# Tuning a minibinder against a PqqD family protein

Our target is a PqqD family protein from an Acidobacteriota bacterium.

Target sequence: MLESATPIPFEHVISTAFDQGEGVLVDLNSKQYYQLNETAMLVWTCLEKQEPLPEIINKMTEAYEVSSDRAAASVEKILKEFEAQRLVHSKA

Starting binder: SELEIQIKKLFELIKEELKENPPPDPGDSGDPGEYIQKYDKDNEDIFEQIEKVAELVKEERANSQ

Co-folded model of the target and the binder:
Amino acid sequence: MLESATPIPFEHVISTAFDQGEGVLVDLNSKQYYQLNETAMLVWTCLEKQEPLPEIINKMTEAYEVSSDRAAASVEKILKEFEAQRLVHSKA
Amino acid sequence: SELEIQIKKLFELIKEELKENPPPDPGDSGDPGEYIQKYDKDNEDIFEQIEKVAELVKEERANSQ
């Protein structure tokens, strides 16, 4: 378990946001692409800015009027999906 | 820049593909939250454009100091 830092997007993963806040990631190494809903895209953007986990959770609660507990659960699920798809790395 | 142009073309191609094969909506769609949808590399145009962008990124790194 890496407590000290949030995961870091790989340099070979490029991203863009679309009209309603959803977005796309493209993995230039695997040649695969992913559609992110607006919630996942918010988290991705925070990772690009290297924001710590508490700040990501805070932005989630501000954006969606949800409790910190629900925001944390969603953020954790999203980060696990990013790791599972090898879009982020946990070593700086 | 050429890299920026080709990245825009890549995302334009993906946007068109997503119109034909839209992901499930998040929220009240009845399924548990689907945050990320992975797409296969069946679309040859998208795959080729990804390769073009990847090559340009490699060239950009080679030109950096």

Every structure and every effect on binding that we discuss is computed, not measured.

## 1. Positions 33, 36 and 42

We begin with G to V at position 33, I to M at position 36 and D to K at position 42. In the binder's loops, G33 grazes target K77 and D42 has no steady partner. On its strand, I36 nestles against target Y34, L36, E81 and F82.

In the prediction, the trio appears neutral, so we leave it. M36 keeps those partners and reaches target Q85 and L87, while V33 and K42 hold on to nothing. The site seems to accept another nonpolar side chain.

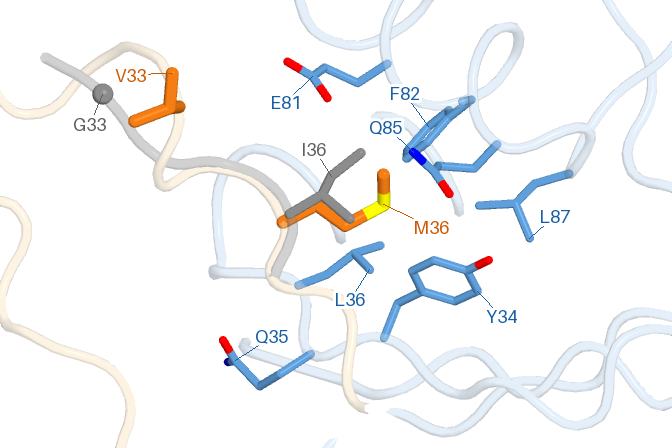
I to M at position 36 and G to V at position 33 near target Y34, L36, E81 and F82, with old side chains gray, new ones orange and target residues blue. The close-ups each come from a single predicted structure, whose polar contacts are dashed; the text follows the consensus of the predictions, so the two can differ.

## 2. Position 41

Next comes K to A at position 41, a loop residue with no lasting target contact.

Predicted binding afterward is unchanged, tentatively, and we keep the lysine. A41 rests against target Y33, but a methyl group probably buries too little to matter here.

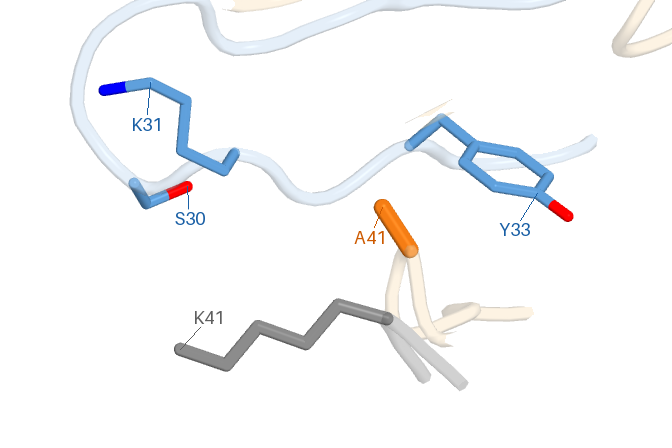
K to A at position 41, with target S30, K31 and Y33.

## 3. Position 11

Now take F to H at position 11, in the binder's first helix. F11 spreads across target I14, S15, T16, V24 and V26.

This yields a binder predicted to grip less firmly than the working design, so F11 stays. H11 touches only target T16 and F18, and new contacts elsewhere, including binder R61 with target E11, do not compensate. A smaller, more polar ring probably suits this largely nonpolar patch poorly.

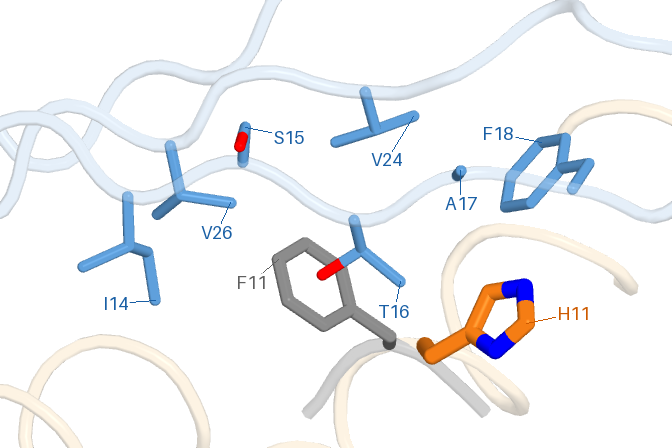
F to H at position 11, with target I14, T16, F18, V24 and V26.

## 4. Position 38

On the binder's strand we try K to R at position 38, where the lysine lies against target Q32 and Y34.

The modelled result is likely on par with the working design, which stands. R38 keeps target Y34 and swaps Q32 for a hydrogen bond to Q85, perhaps an even trade.

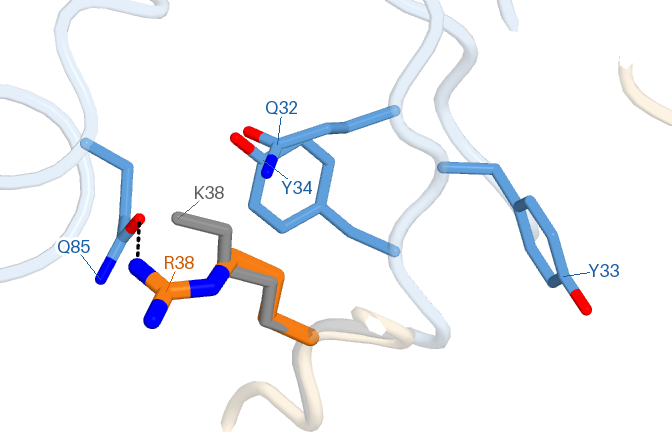
K to R at position 38, with target Q32, Y34 and Q85.

## 5. Position 34

Consider E to P at position 34, a loop residue with a backbone hydrogen bond to target N37.

By the calculation, this appears neutral, and we set it aside. P34 settles against target T39, A40, S74 and I78, while binder Y35 gains a bond to target N37 but loses T39, S74 and K77. The proline seems mostly to take over its neighbor's place.

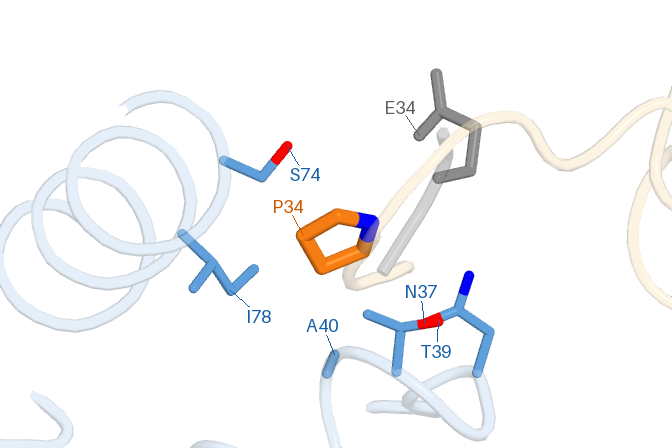
E to P at position 34, with the old binder laid onto the new pose and target N37, T39, A40, S74 and I78.

## 6. Positions 10, 36 and 39

Here we combine L to F at position 10, I to Q at position 36 and Y to H at position 39. Helical L10 touches target V26, and I36 fills the site around target L36 and F82. Y39 pairs backbones with target Y33 and leans on Y33 and Q35.

Predicted binding is sharply reduced, and we discard the set. The model cannot place this binder reliably, so we have no new contacts to read. A polar glutamine in a greasy site is a plausible culprit, but no mutation is tested alone.

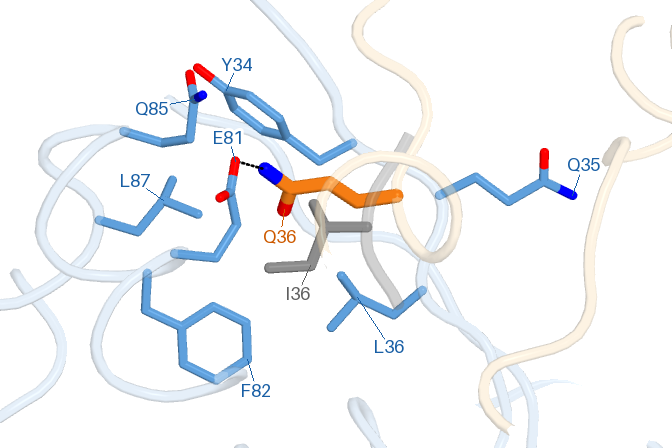
I to Q at position 36, with target Y34, L36, E81 and F82.

## 7. Position 26

We turn to P to L at position 26, in the binder's long loop, where the proline has no steady partner.

The variant is expected to hold the target about as firmly as the working design, so P26 remains. L26 reaches target Q35 and N37, polar residues that may offer a leucine little reward.

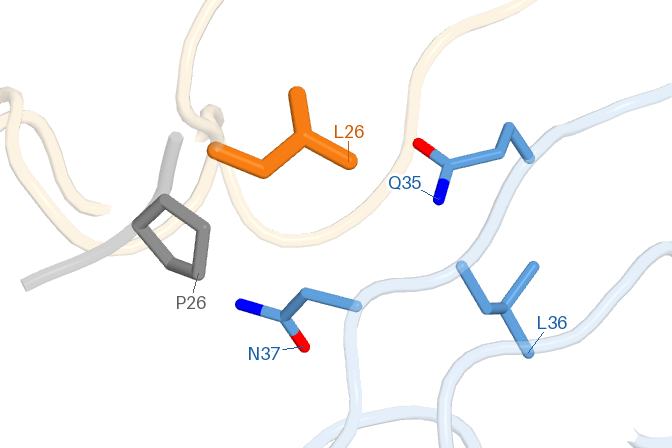
P to L at position 26, with target Q35, L36 and N37.

## 8. Positions 35, 39 and 51

This step brings Y to F at position 35, Y to K at position 39 and E to D at position 51. Binder Y35 pairs backbones with target N37, touches T39, K77 and I78, and hydrogen-bonds to S74. Binder Y39 lies on target Y33 and Q35, and E51, in the second helix, meets target K31.

The prediction puts this level with the working design, and we carry none forward. F35 loses the bond to target S74 but adds E81, K39 lets go of target Q35, and D51 forms a salt bridge with target K31. Both backbone pairings survive, and may matter more than these side chains.

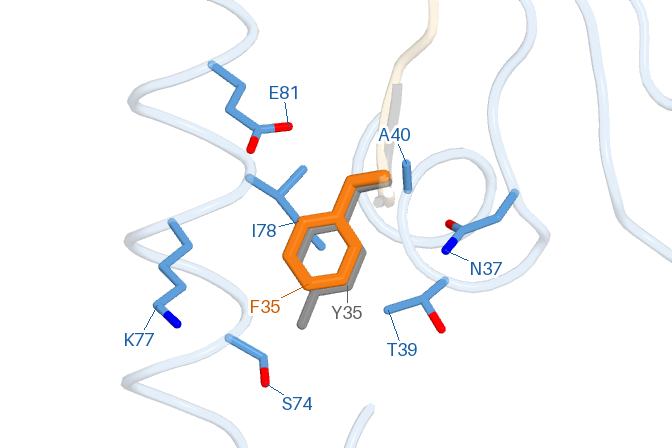
Y to F at position 35, with target N37, T39, S74, K77, I78 and E81.

## 9. Positions 34, 40 and 50

Now we have E to R at position 34, D to S at position 40 and I to Y at position 50. Binder E34 bonds to target N37, loop residue D40 brushes target Y33, and helical I50 sits on target V26 and K31.

In the model, these appear to compromise binding, so we drop them. R34 and S40 make little or no contact. Y50 adds target Q32 and a hydrogen bond to the Y33 backbone, yet binder E51 loses target K31, and A54 and V57 lose target L28. The bulky ring may pry the helix away, though the other mutations could contribute.

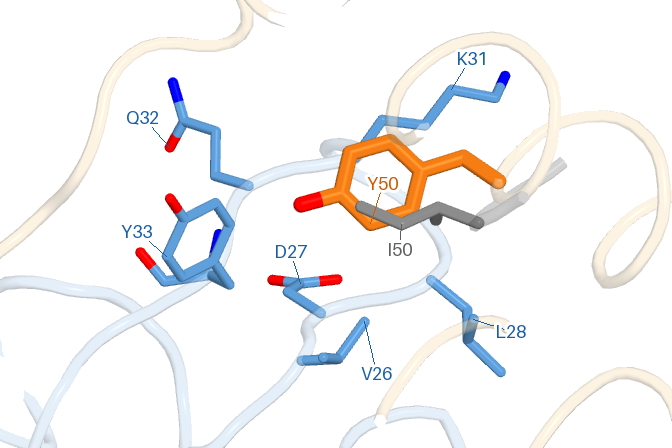
I to Y at position 50, with target V26, L28, K31, Q32 and Y33.

## 10. Positions 10, 11 and 36

We try L to G at position 10, F to W at position 11 and I to M at position 36. Binder L10 and F11 share target V26, F11 also covers I14 through T16 and V24, and I36 sits beside target F82.

Computed binding is greatly reduced, and the working design stands. G10 touches nothing steadily, and both W11 and binder I14 lose target V24. M36 makes the same contacts as in step 1, so suspicion falls on the helix, where glycine removes packing and tryptophan may fit awkwardly.

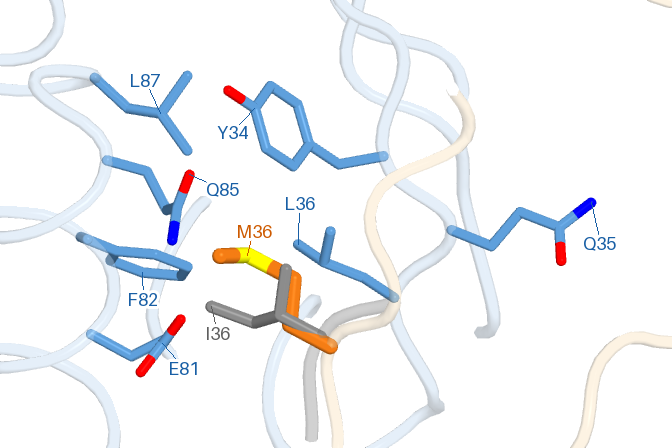
I to M at position 36, with target Y34, L36, F82, Q85 and L87.

## 11. Position 25

Back in the long loop, we make D to K at position 25. The aspartate has no steady target contact.

This yields a binder predicted to grip more firmly, and it becomes our working design. K25 itself only skims target Q20, but its surroundings shift. Binder L18 gains target Y33, N21 makes a backbone hydrogen bond to target Q35, and P23 meets target E22, while E34 and Y35 give up some contacts. Reversing a charge near acidic target D19 and E22 may help the loop settle.

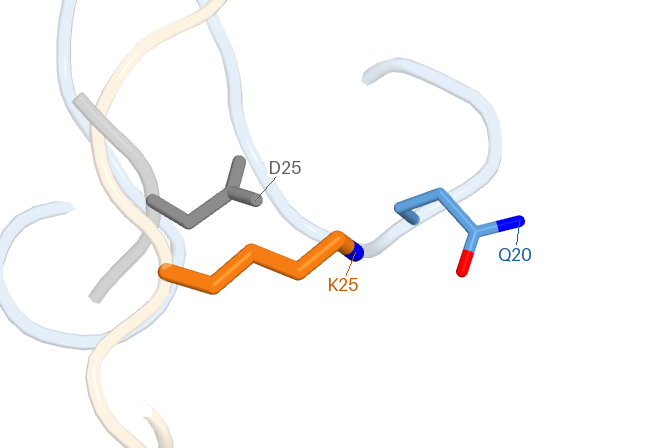
D to K at position 25, with the old binder laid onto the new pose and target Q20.

## 12. Positions 34, 38 and 41

We now combine E to P at position 34, K to R at position 38 and K to A at position 41. In the working design, E34 touches target T39 and I78, bonds to S74 and forms a salt bridge with K77. K38 touches target Y34 and bonds to Q85, and K41 has no steady partner.

The model suggests a likely better binder, and we adopt all three. P34 lies on target T39, A40, S74 and I78, R38 adds target Q32, and A41 meets target Y33. Each looked neutral alone on the starting design, so small gains may add up, or may depend on K25.

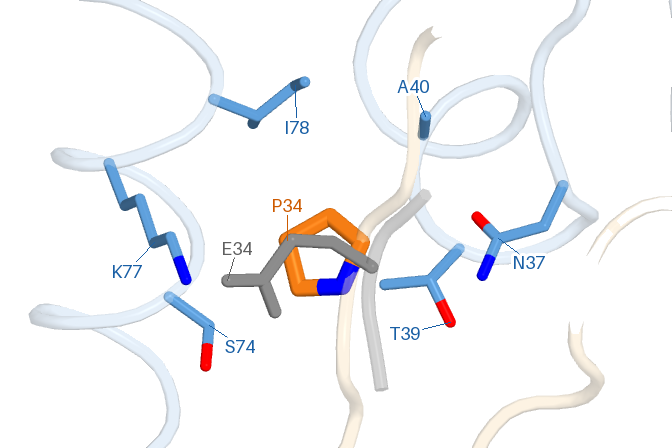
E to P at position 34, with target T39, A40, S74, K77 and I78.

## 13. Position 27

Next is G to P at position 27, a loop glycine with no lasting target contact.

According to the prediction, this appears to weaken binding, and we keep G27. P27 finds no partner either, and the contacts that binder L18, N21 and P23 gained in step 11 vanish. Proline's restricted backbone probably disfavors that loop shape.

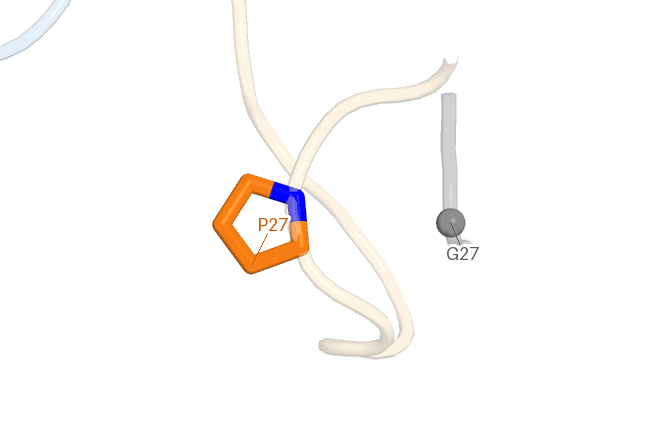
G to P at position 27, with the old binder laid onto the new pose and no target residue close enough to draw.

## 14. Positions 27, 51 and 57

We take G to P at position 27 together with E to D at position 51 and V to A at position 57. G27 has no partner, while on the second helix E51 meets target K31 and V57 touches target L28.

Predicted binding falls steeply, so we keep none. The same loop contacts disappear, D51 makes a salt bridge to target K31, and A57 hardly reaches target L28. Since D51 was part of a neutral set in step 8, lost packing at position 57 is the likelier added cost.

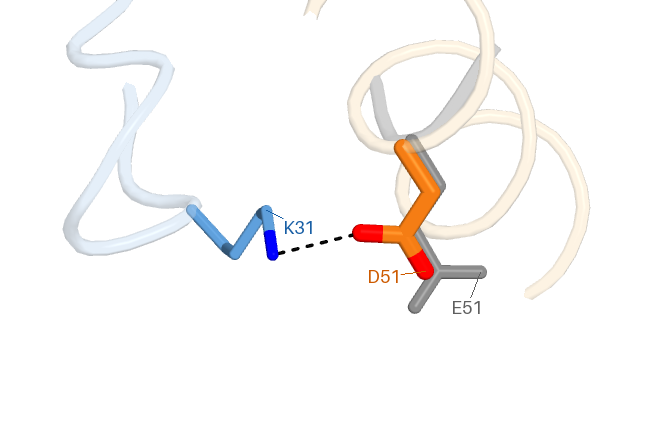
E to D at position 51, with target K31.

## 15. Position 15

In the first helix we make K to R at position 15, where the lysine rests on target F18.

The variant is predicted to grip about as firmly as the working design, so K15 stays. R15 also rests on target F18, and either long side chain seems adequate there.

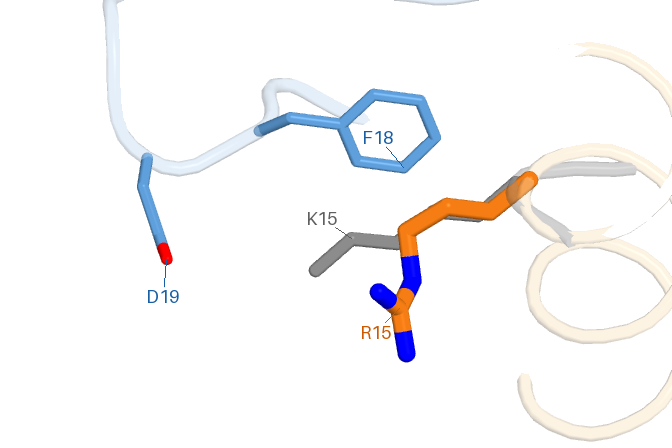
K to R at position 15, with target F18 and D19.

## 16. Positions 30, 33 and 40

These loop mutations are G to K at position 30, G to V at position 33 and D to P at position 40. G30 grazes target R70, G33 makes a backbone hydrogen bond to target N37, and D40 bonds to target Q32.

The computed result is likely on par with the working design, which we retain. V33 keeps its bond, K30 skims target Y64 and V66, and P40 trades its bond for a faint touch on target Y33. Small gains and losses nearby seem to cancel.

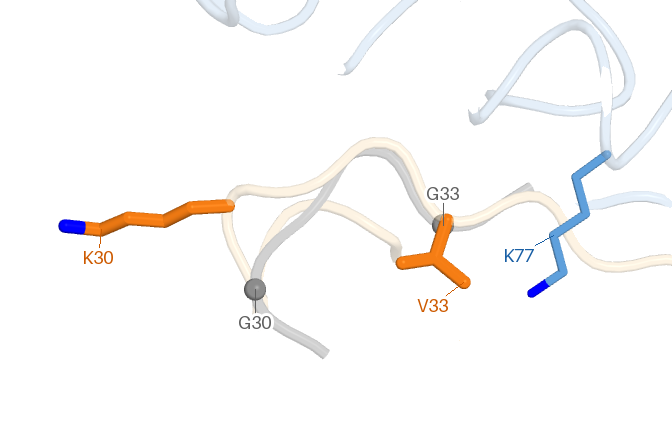
G to V at position 33 and G to K at position 30, with target K77.

## What the target wants

Our best design comes from step 12 and carries K25, P34, R38 and A41. It is predicted to bind far better than the start, with a confidently modelled interface.

Final binder: SELEIQIKKLFELIKEELKENPPPKPGDSGDPGPYIQRYDADNEDIFEQIEKVAELVKEERANSQ

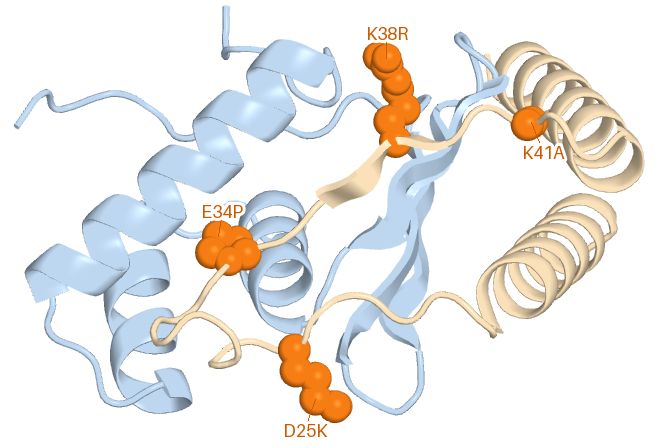
The final complex, with the target pale blue, the binder pale orange and side chains that differ from the start as orange spheres.

The predictions favor a binder that pairs backbones with the target's strand, through binder positions 35, 37 and 39 against target N37, Q35 and Y33. Position 36 seems to need a nonpolar side chain, isoleucine or methionine, beside target L36 and F82.

They also favor nonpolar packing from both helices: L10, I14 and especially F11 over the patch around target V24 and V26, and I50, A54 and V57 around target L28. In the loop, they prefer lysine to aspartate at position 25 and glycine to proline at 27. With K25 present, they favor P34, R38 and A41 as a set.

The clearest things to avoid are histidine at position 11 and proline at 27. Glycine at 10, tryptophan at 11, glutamine at 36, tyrosine at 50 and alanine at 57 are suspect too, though each was seen only alongside other mutations. And an extra contact alone often leaves predicted binding where it was.